An arginine on a strand of the DUF4189 domain-containing protein meets the starting nanobody in three ways: through a salt bridge, a hydrogen bond and contact with an aromatic ring. Nearby lie a nonpolar patch, a short helix and a serine-rich loop.

Target: MKTFVLWGLLLGLLISHQLSHAQAYPCSGPGPGEVVVGQTPGGQGVASMQLCQRAATQQQQPPVRWESRWGAIATDAPHAVLGTSTGQKSQASAERAATNDCMAKGGQNCVLQISYANTCAALAVSSKSTGTASRVGLADAEKAATKACQDGGGSDCRIYYSSCTQSQPIQ

Starting nanobody: QLQLVESGGGLVQAGGSMRLSCAASGSSLGAAVGWHRQAPGKQRELVAAIVFGETFYDDSVKGRFTISRDNTKNTVYLQMNSLKVEDTAVYYCARSNGFTAANPDYWGQGTQVTVSS

Structure prediction before any mutation:
Amino acid sequence: MKTFVLWGLLLGLLISHQLSHAQAYPCSGPGPGEVVVGQTPGGQGVASMQLCQRAATQQQQPPVRWESRWGAIATDAPHAVLGTSTGQKSQASAERAATNDCMAKGGQNCVLQISYANTCAALAVSSKSTGTASRVGLADAEKAATKACQDGGGSDCRIYYSSCTQSQPIQ
Amino acid sequence: QLQLVESGGGLVQAGGSMRLSCAASGSSLGAAVGWHRQAPGKQRELVAAIVFGETFYDDSVKGRFTISRDNTKNTVYLQMNSLKVEDTAVYYCARSNGFTAANPDYWGQGTQVTVSS
């Protein structure tokens, strides 16, 4: 864990939270990427000068890489079974995991309904129709699934299942 | 083969209560099961449904009727309270092979409910 190192002999100065070169230099004020770390003493005909350092926010960092995460929904309606998966590294893995979950819960003819990545999915049900959707946000996914259910003729659509899967950072 | 047998119908005075039962045999009821009714001279209509465990009601019976199921007995029920003469109909239990109760693939033979004033 890297911590910013505090430099300065002057009271009341802000703490630097980024490692940089140790050299302080005269400045007229902190500009972008700078912090005030001290002030030279004046005297003997020499003016006091404010000192700055470059903040570590301009230091290059390794790029963050993201790996997709998948989810899926499978069902067996004659056996009243819902199978789901989230956090899977591929579409195929998510679909297999949701199908396996459906079968483990007593499904015999499990059918995939939706697969999704780095988003949220929702399943809405009613007496007359169902709807599925995926969207970046959970509320939007639920709203879209409800609308799809309503467009299919449902007047009393309700969310039966919803979930999200998010990409994961890797170094 | 799935078979559905309704029971519990009969004559009841307005304001009264009645409980219908539908026993299923040969297969499970599945995700979508419901009660339909047909009054004389009218089309059969969905009255109440269970889809995956969520309950749904026609507006004319909401607050008065309650659908439930007991999976250990493979049975679905309709509790009917505050009955009105307009509730007079033949009541059918039905199961769908899909996610909705709108297109049943199995029907019971029906039970008559008559509400007298």
């Amino acid at each position: 864990m890297k911590t910013f190192v505090l430099w300065g002999l002057l009271l009341g100065l802000l703490i630097s939270h980024q490692l940089s070169h140790a050299q302080a230099y005269p400045c007229s004020g902190p500009g972008p990427g700078e912090v005030v770390v001290g002030q030279t003493p004046g005297g003997q005909g020499v003016a006091s000068m404010q000192l700055c350092q470059r903040a570590a926010t301009q230091q290059q960092q390794p790029p963050v890489r993201w790996e997709s995460r998948w989810g899926a929904i499978a069902t067996d309606a004659p056996h009243a079974v819902l199978g789901t998966s989230t956090g899977q590294k591929s579409q195929a893995s998510a679909e297999r995991a949701a199908t396996n979950d459906c079968m483990a819960k007593g499904g015999q003819n499990c059918v995939l309904q939706i697969s999704y990545a780095n988003t949220c999915a929702a399943l809405a049900v009613s007496s007359k129709s169902t709807g599925t959707a995926s969207r970046v946000g959970l509320a939007d996914a639920e709203k879209a699934a409800t609308k799809a259910c309503q467009d299919g003729g449902g007047s009393d659509c309700r969310i039966y299942y919803s979930s999200c899967t998010q990409s994961q950072p890797i170094q | 083969q799935l078979q559905l047998v309704e029971s519990g119908g009969g004559l009841v005075q307005a304001g009264g209560s009645m409980r219908l039962s539908c026993a299923a045999s040969g297969s499970s009821l599945g995700a979508a099961v419901g009660w339909h009714r047909q009054a004389p001279g009218k089309q059969r209509e969905l009255v109440a449904a269970i889809v995956f465990g969520e309950t749904f009601y026609d507006d004319s019976v909401k607050g008065r009727f309650t659908i439930s199921r007991d999976n250990t007995k493979n049975t679905v029920y309709l509790q009917m309270n505050s009955l009105k003469v307009e509730d007079t109909a033949v009541y059918y239990c039905a199961r769908s092979n899909g996610f909705t109760a709108a297109n049943p693939d199995y029907w019971g033979q029906g039970t008559q409910v008559t509400v007298s004033s």

All structures and binding outcomes here are computed, not measured. Numbering runs sequentially along each chain, with no antibody scheme, and every substitution is in the binder.

## Position 55

Is binding lost with T to Q at position 55?

Result: No, predicted binding is about the same. This CDR2 residue hydrogen-bonds to target R158 through its backbone before and after, which may explain why a longer side chain is tolerated. The starting design remains the parent, the best so far.

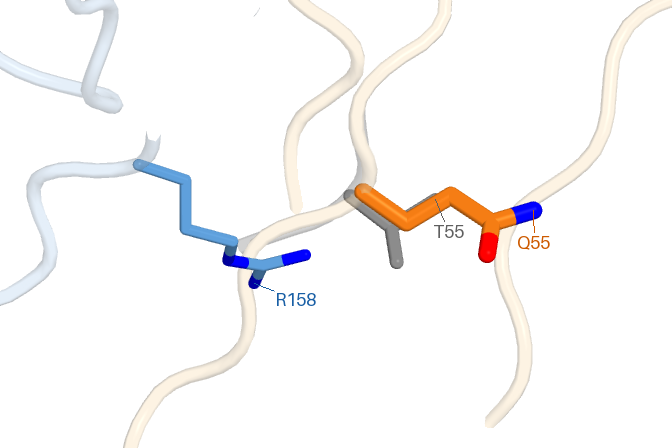
T to Q at position 55 beside R158, with the old side chain gray, the new one orange and the target blue. In every panel, a dashed line is a polar contact in that particular model; the text counts only contacts that most of the models share.

## Positions 30, 56 and 57

Should a variant with G to Y at position 30, F to Y at 56 and Y to S at 57 bind worse than the parent?

Result: Yes, it is predicted to bind worse. Binder F56 lies against target V125, S126, S127, D156 and R158, while binder G30 and Y57 only graze the surface. The variant cannot be placed reliably, and no single substitution can be blamed.

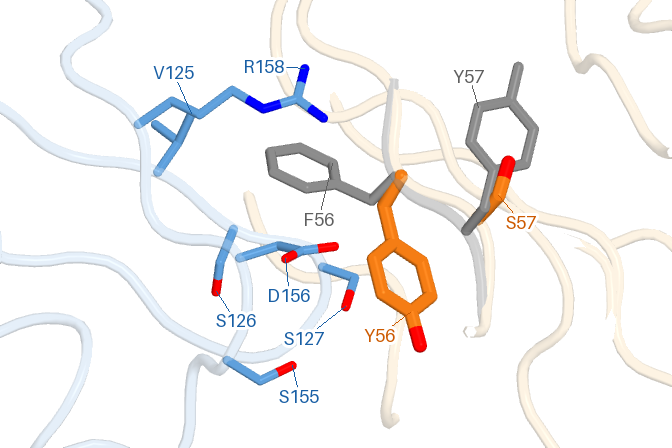
F to Y at position 56 and Y to S at 57, overlaid on the parent's pose near target V125, D156 and R158.

## Tyrosine at 56

If we introduce only F to Y at position 56, does binding go down?

Result: Yes, predicted binding drops sharply. Tyrosine adds just a hydroxyl to the ring. There is no dependable structure, but that group may lack room or a hydrogen-bond partner.

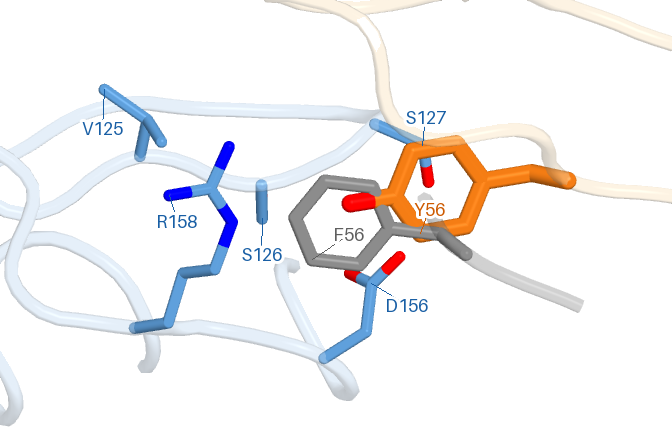
F to Y at position 56 among target V125, S126, S127, D156 and R158.

## Glutamine at 56

Is binding lost with F to Q at position 56?

Result: Yes, modelled binding declines steeply. The binder's placement becomes uncertain. A flexible, polar amide probably cannot replace the flat ring that spans target V125 and R158.

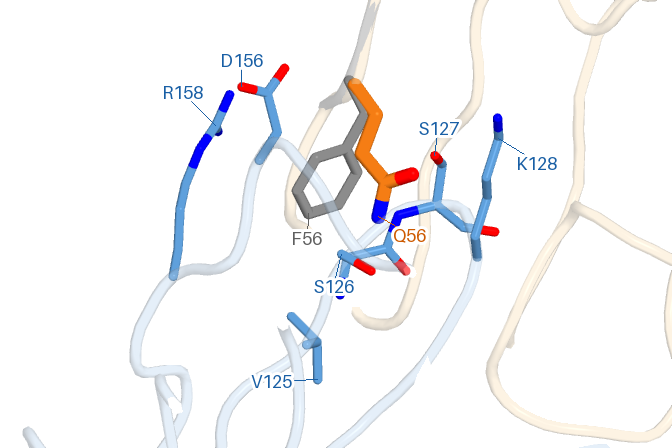
F to Q at position 56, overlaid on the parent's pose near target V125, S127 and R158.

## Position 99

Should F to L at position 99 make the binder worse than its parent?

Result: No, it is expected to bind far better. In CDR3, phenylalanine touches target T75, A77, Q113 and T130, whereas leucine keeps A77 and T130. Meanwhile, binder F52 gains contact with target V81 and loses its backbone hydrogen bond to target Y160. The smaller nonpolar side chain may let the loops settle more comfortably. This variant becomes the parent.

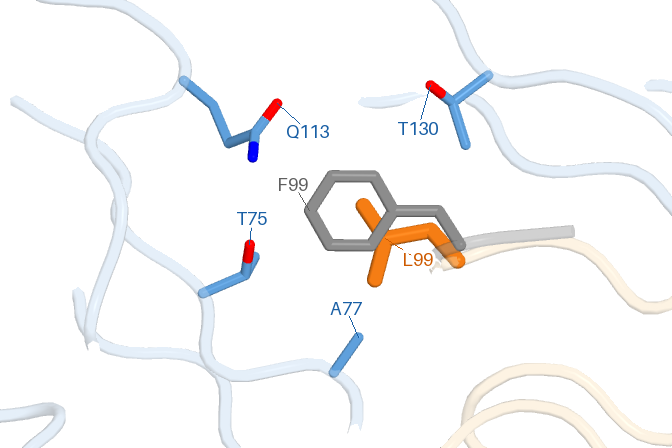
F to L at position 99 beside target T75, A77, Q113 and T130.

## Positions 55, 56 and 97

If we introduce T to S at position 55, F to G at 56 and N to K at 97, does binding go down?

Result: Yes, computed binding falls a long way. No reliable arrangement emerges. Glycine removes the ring at 56, a likely cause given the single substitutions there, though serine near target R158 or a new charge near target A77 and P78 could contribute.

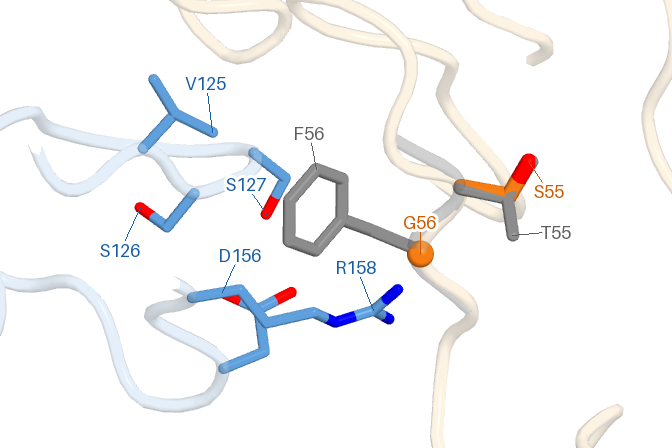
F to G at position 56 and T to S at 55, overlaid on the parent's pose near target V125 and R158.

## Positions 51, 97 and 100

Is binding lost with V to M at position 51, N to V at 97 and T to Q at 100?

Result: Yes, predicted binding declines greatly. In the parent, V51 meets target V125, N97 skims target A77 and P78, and T100 rests against target K128 and S129. Longer side chains at 51 and 100 might crowd the interface, but without a trustworthy structure the cause stays open.

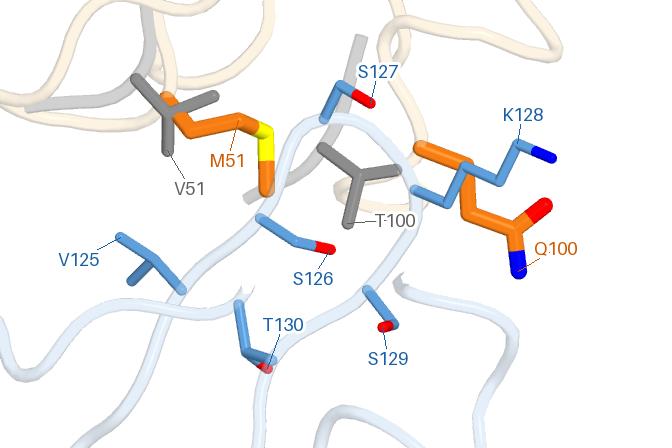
V to M at position 51 and T to Q at 100 along target V125 through T130.

## Positions 28, 31 and 51

Should S to I at position 28, A to I at 31 and V to I at 51 weaken binding?

Result: Yes, the prediction is far worse than for the parent. Isoleucine lacks the hydroxyl that binder S28 offers the backbone of target P78. It also adds bulk where binder A31 sits against target A77 and A80, and where binder V51 meets target V125. Any of these could matter, as the variant's geometry is unresolved.

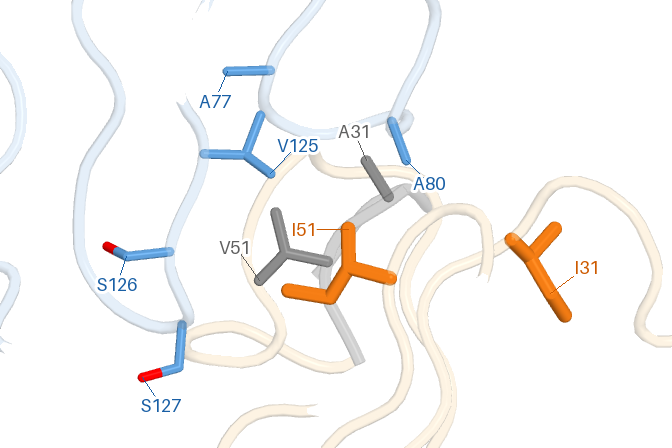
V to I at position 51 and A to I at 31 near target A77, A80 and V125.

## Position 98

If we introduce G to Y at position 98, does binding go down?

Result: No, predicted binding goes up. Both residues only brush target A77, so the contacts do not explain the gain. Y98 joins L99 in the new parent.

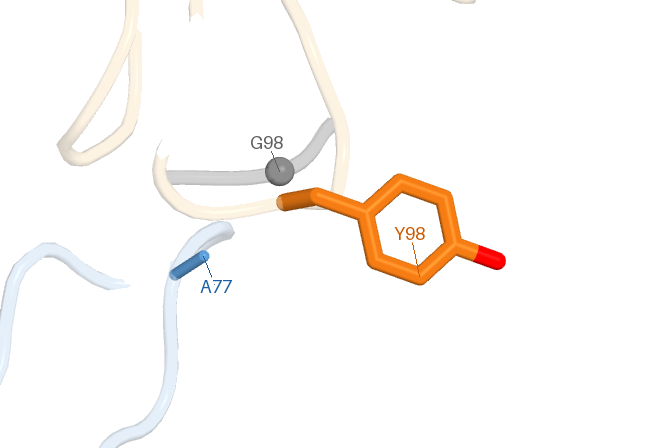
G to Y at position 98 beside target A77.

## Positions 30, 54 and 56

Is binding lost with G to Y at position 30, E to M at 54 and F to H at 56?

Result: Yes, modelled binding declines severely. Methionine cannot form binder E54's salt bridge with target R158, histidine is smaller and more polar than phenylalanine, and tyrosine adds bulk by the target helix. No clear binding mode emerges, and the effects cannot be separated.

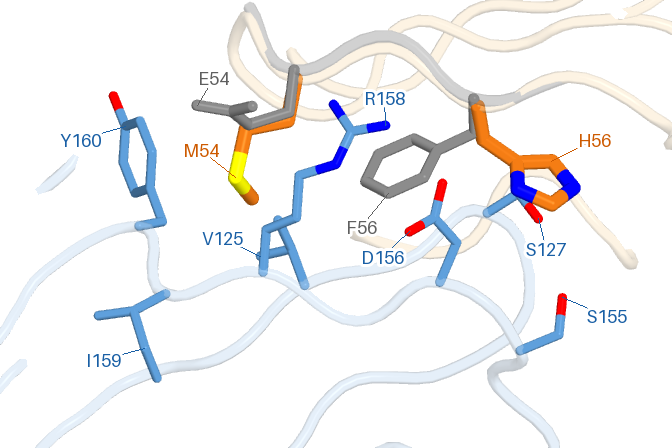
F to H at position 56 and E to M at 54, overlaid on the parent's pose near target V125, D156 and R158.

## Glutamate at 52

Should a variant with F to E at position 52 bind worse than the parent?

Result: Yes, it is expected to bind far worse. Binder F52 covers a largely nonpolar patch formed by target T75, A80, V81 and Y160. Burying a charge there is probably costly, although the variant has no credible structure to inspect.

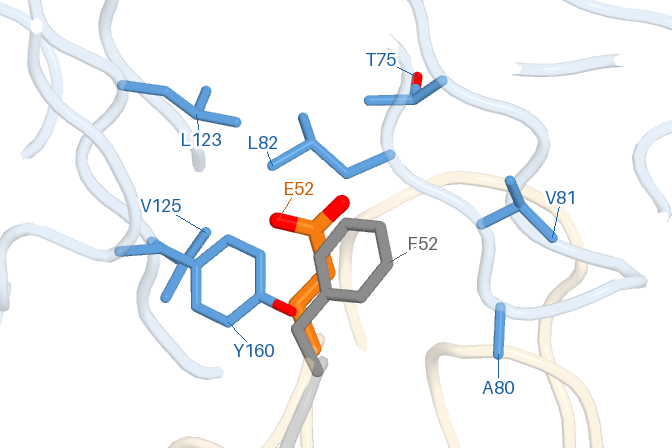
F to E at position 52, overlaid on the parent's pose near target T75, A80, V81 and Y160.

## Tryptophan at 52

If we introduce F to W at position 52, does binding go down?

Result: Yes, computed binding drops sharply. Tryptophan keeps the old contacts and also reaches target A77 and V125. However, binder V51, E54 and F56 all lose touch with V125, while the first two gain packing against target S126 and R158, respectively. The larger ring seems to displace its neighbours.

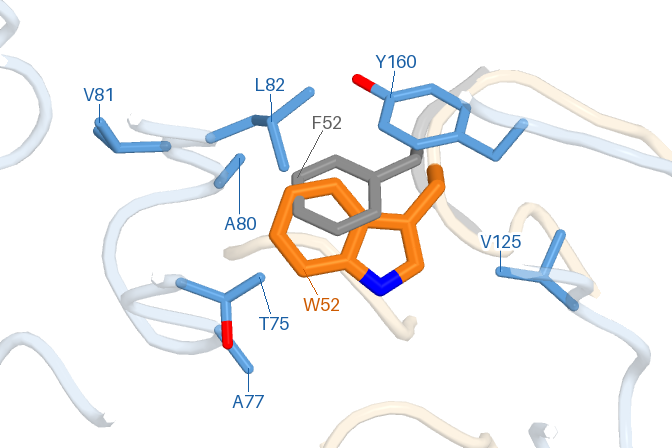
F to W at position 52 among target A77, A80, V125 and Y160.

## Positions 52, 98 and 99

Is binding lost with F to L at position 52, Y to T at 98 and L to Y at 99?

Result: Yes, predicted binding declines heavily. The variant removes the ring beside target Y160, replaces the peripheral Y98 and puts a ring back at 99, near target A77 and T130. Either ring change could spoil the fit, but the complex is too uncertain to tell.

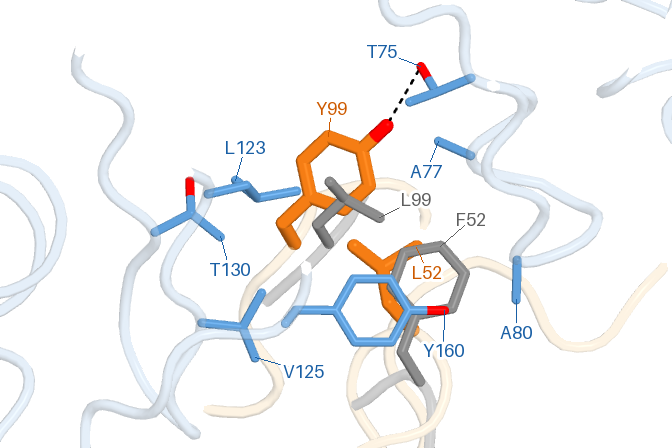
L to Y at position 99 and F to L at 52 near target A77, T130 and Y160.

## Position 30

Should G to Y at position 30 alone weaken binding?

Result: Yes, the variant is predicted to bind far worse. This CDR1 glycine lies lightly alongside target A77 through A80. Tyrosine makes contact with target P78, but binder S28 loses its hydrogen bond there and binder V51 leaves target V125. The added bulk may nudge the binder out of position.

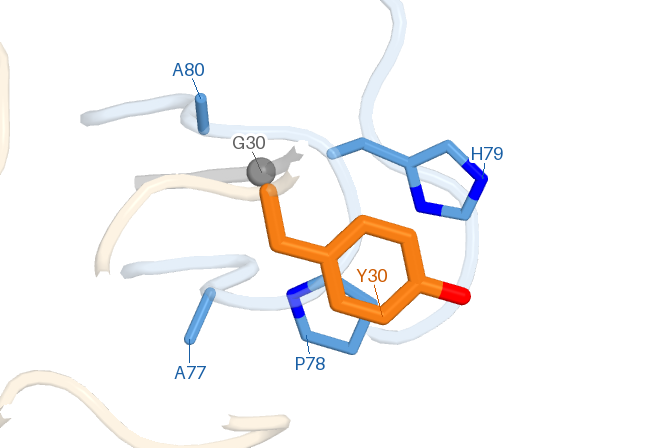
G to Y at position 30 beside target A77, P78, H79 and A80.

## Positions 98, 100 and 101

If we introduce Y to G at position 98, T to S at 100 and A to L at 101, does binding go down?

Result: No, modelled binding goes up. Binder S100 stays against target K128 and S129 and adds a hydrogen bond to the K128 backbone. Binder L101 keeps the backbone pairing with target S127, binder A102 loses its own, and position 98 still just grazes target A77. The new bond may help, but no substitution is isolated. All three are kept.

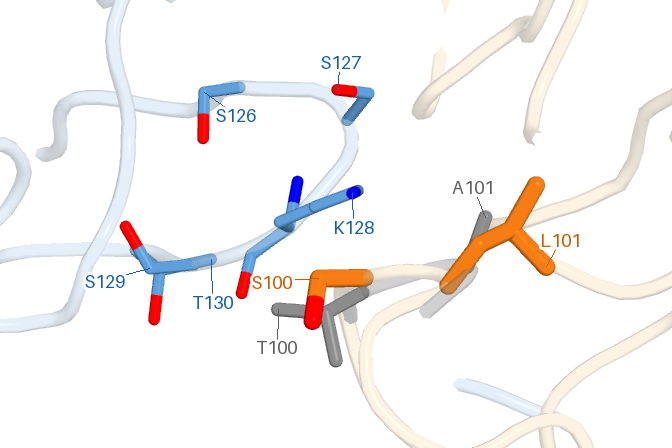
T to S at position 100 and A to L at 101 along target S126 through T130.

## What this target wants

The best design carries L99, S100 and L101, and is predicted to bind far better than the start: QLQLVESGGGLVQAGGSMRLSCAASGSSLGAAVGWHRQAPGKQRELVAAIVFGETFYDDSVKGRFTISRDNTKNTVYLQMNSLKVEDTAVYYCARSNGLSLANPDYWGQGTQVTVSS

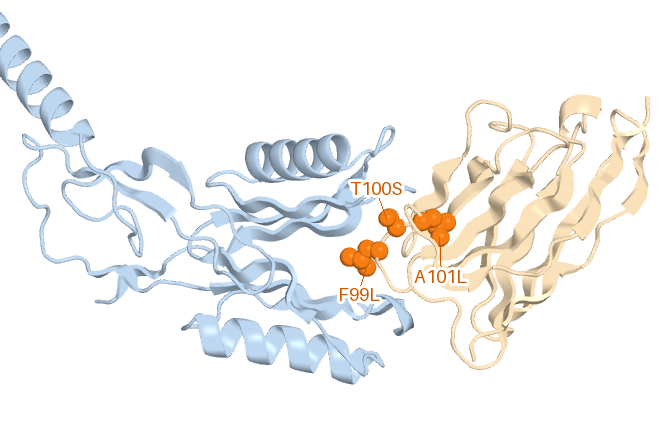
The final complex, with the target pale blue, the binder pale orange and side chains that differ from the start as orange spheres.

In the binder's CDR2, the predictions favor phenylalanine at 52, against target A80, V81 and Y160, and at 56, across target V125 and R158. The best design also retains V51 and the E54 salt bridge, though neither is tested alone.

In CDR3, they favor leucine over phenylalanine at 99, and S100 with L101 and G98 as a set, with hydrogen bonds to the backbone of target S127 and K128. In CDR1, they favor keeping the small S28, G30 and A31 beside the target helix.

The predictions argue against polar replacements at 56, a negative charge or larger ring at 52, and bulk at 30. Extra contact seems to be a poor trade when it costs neighbouring residues theirs.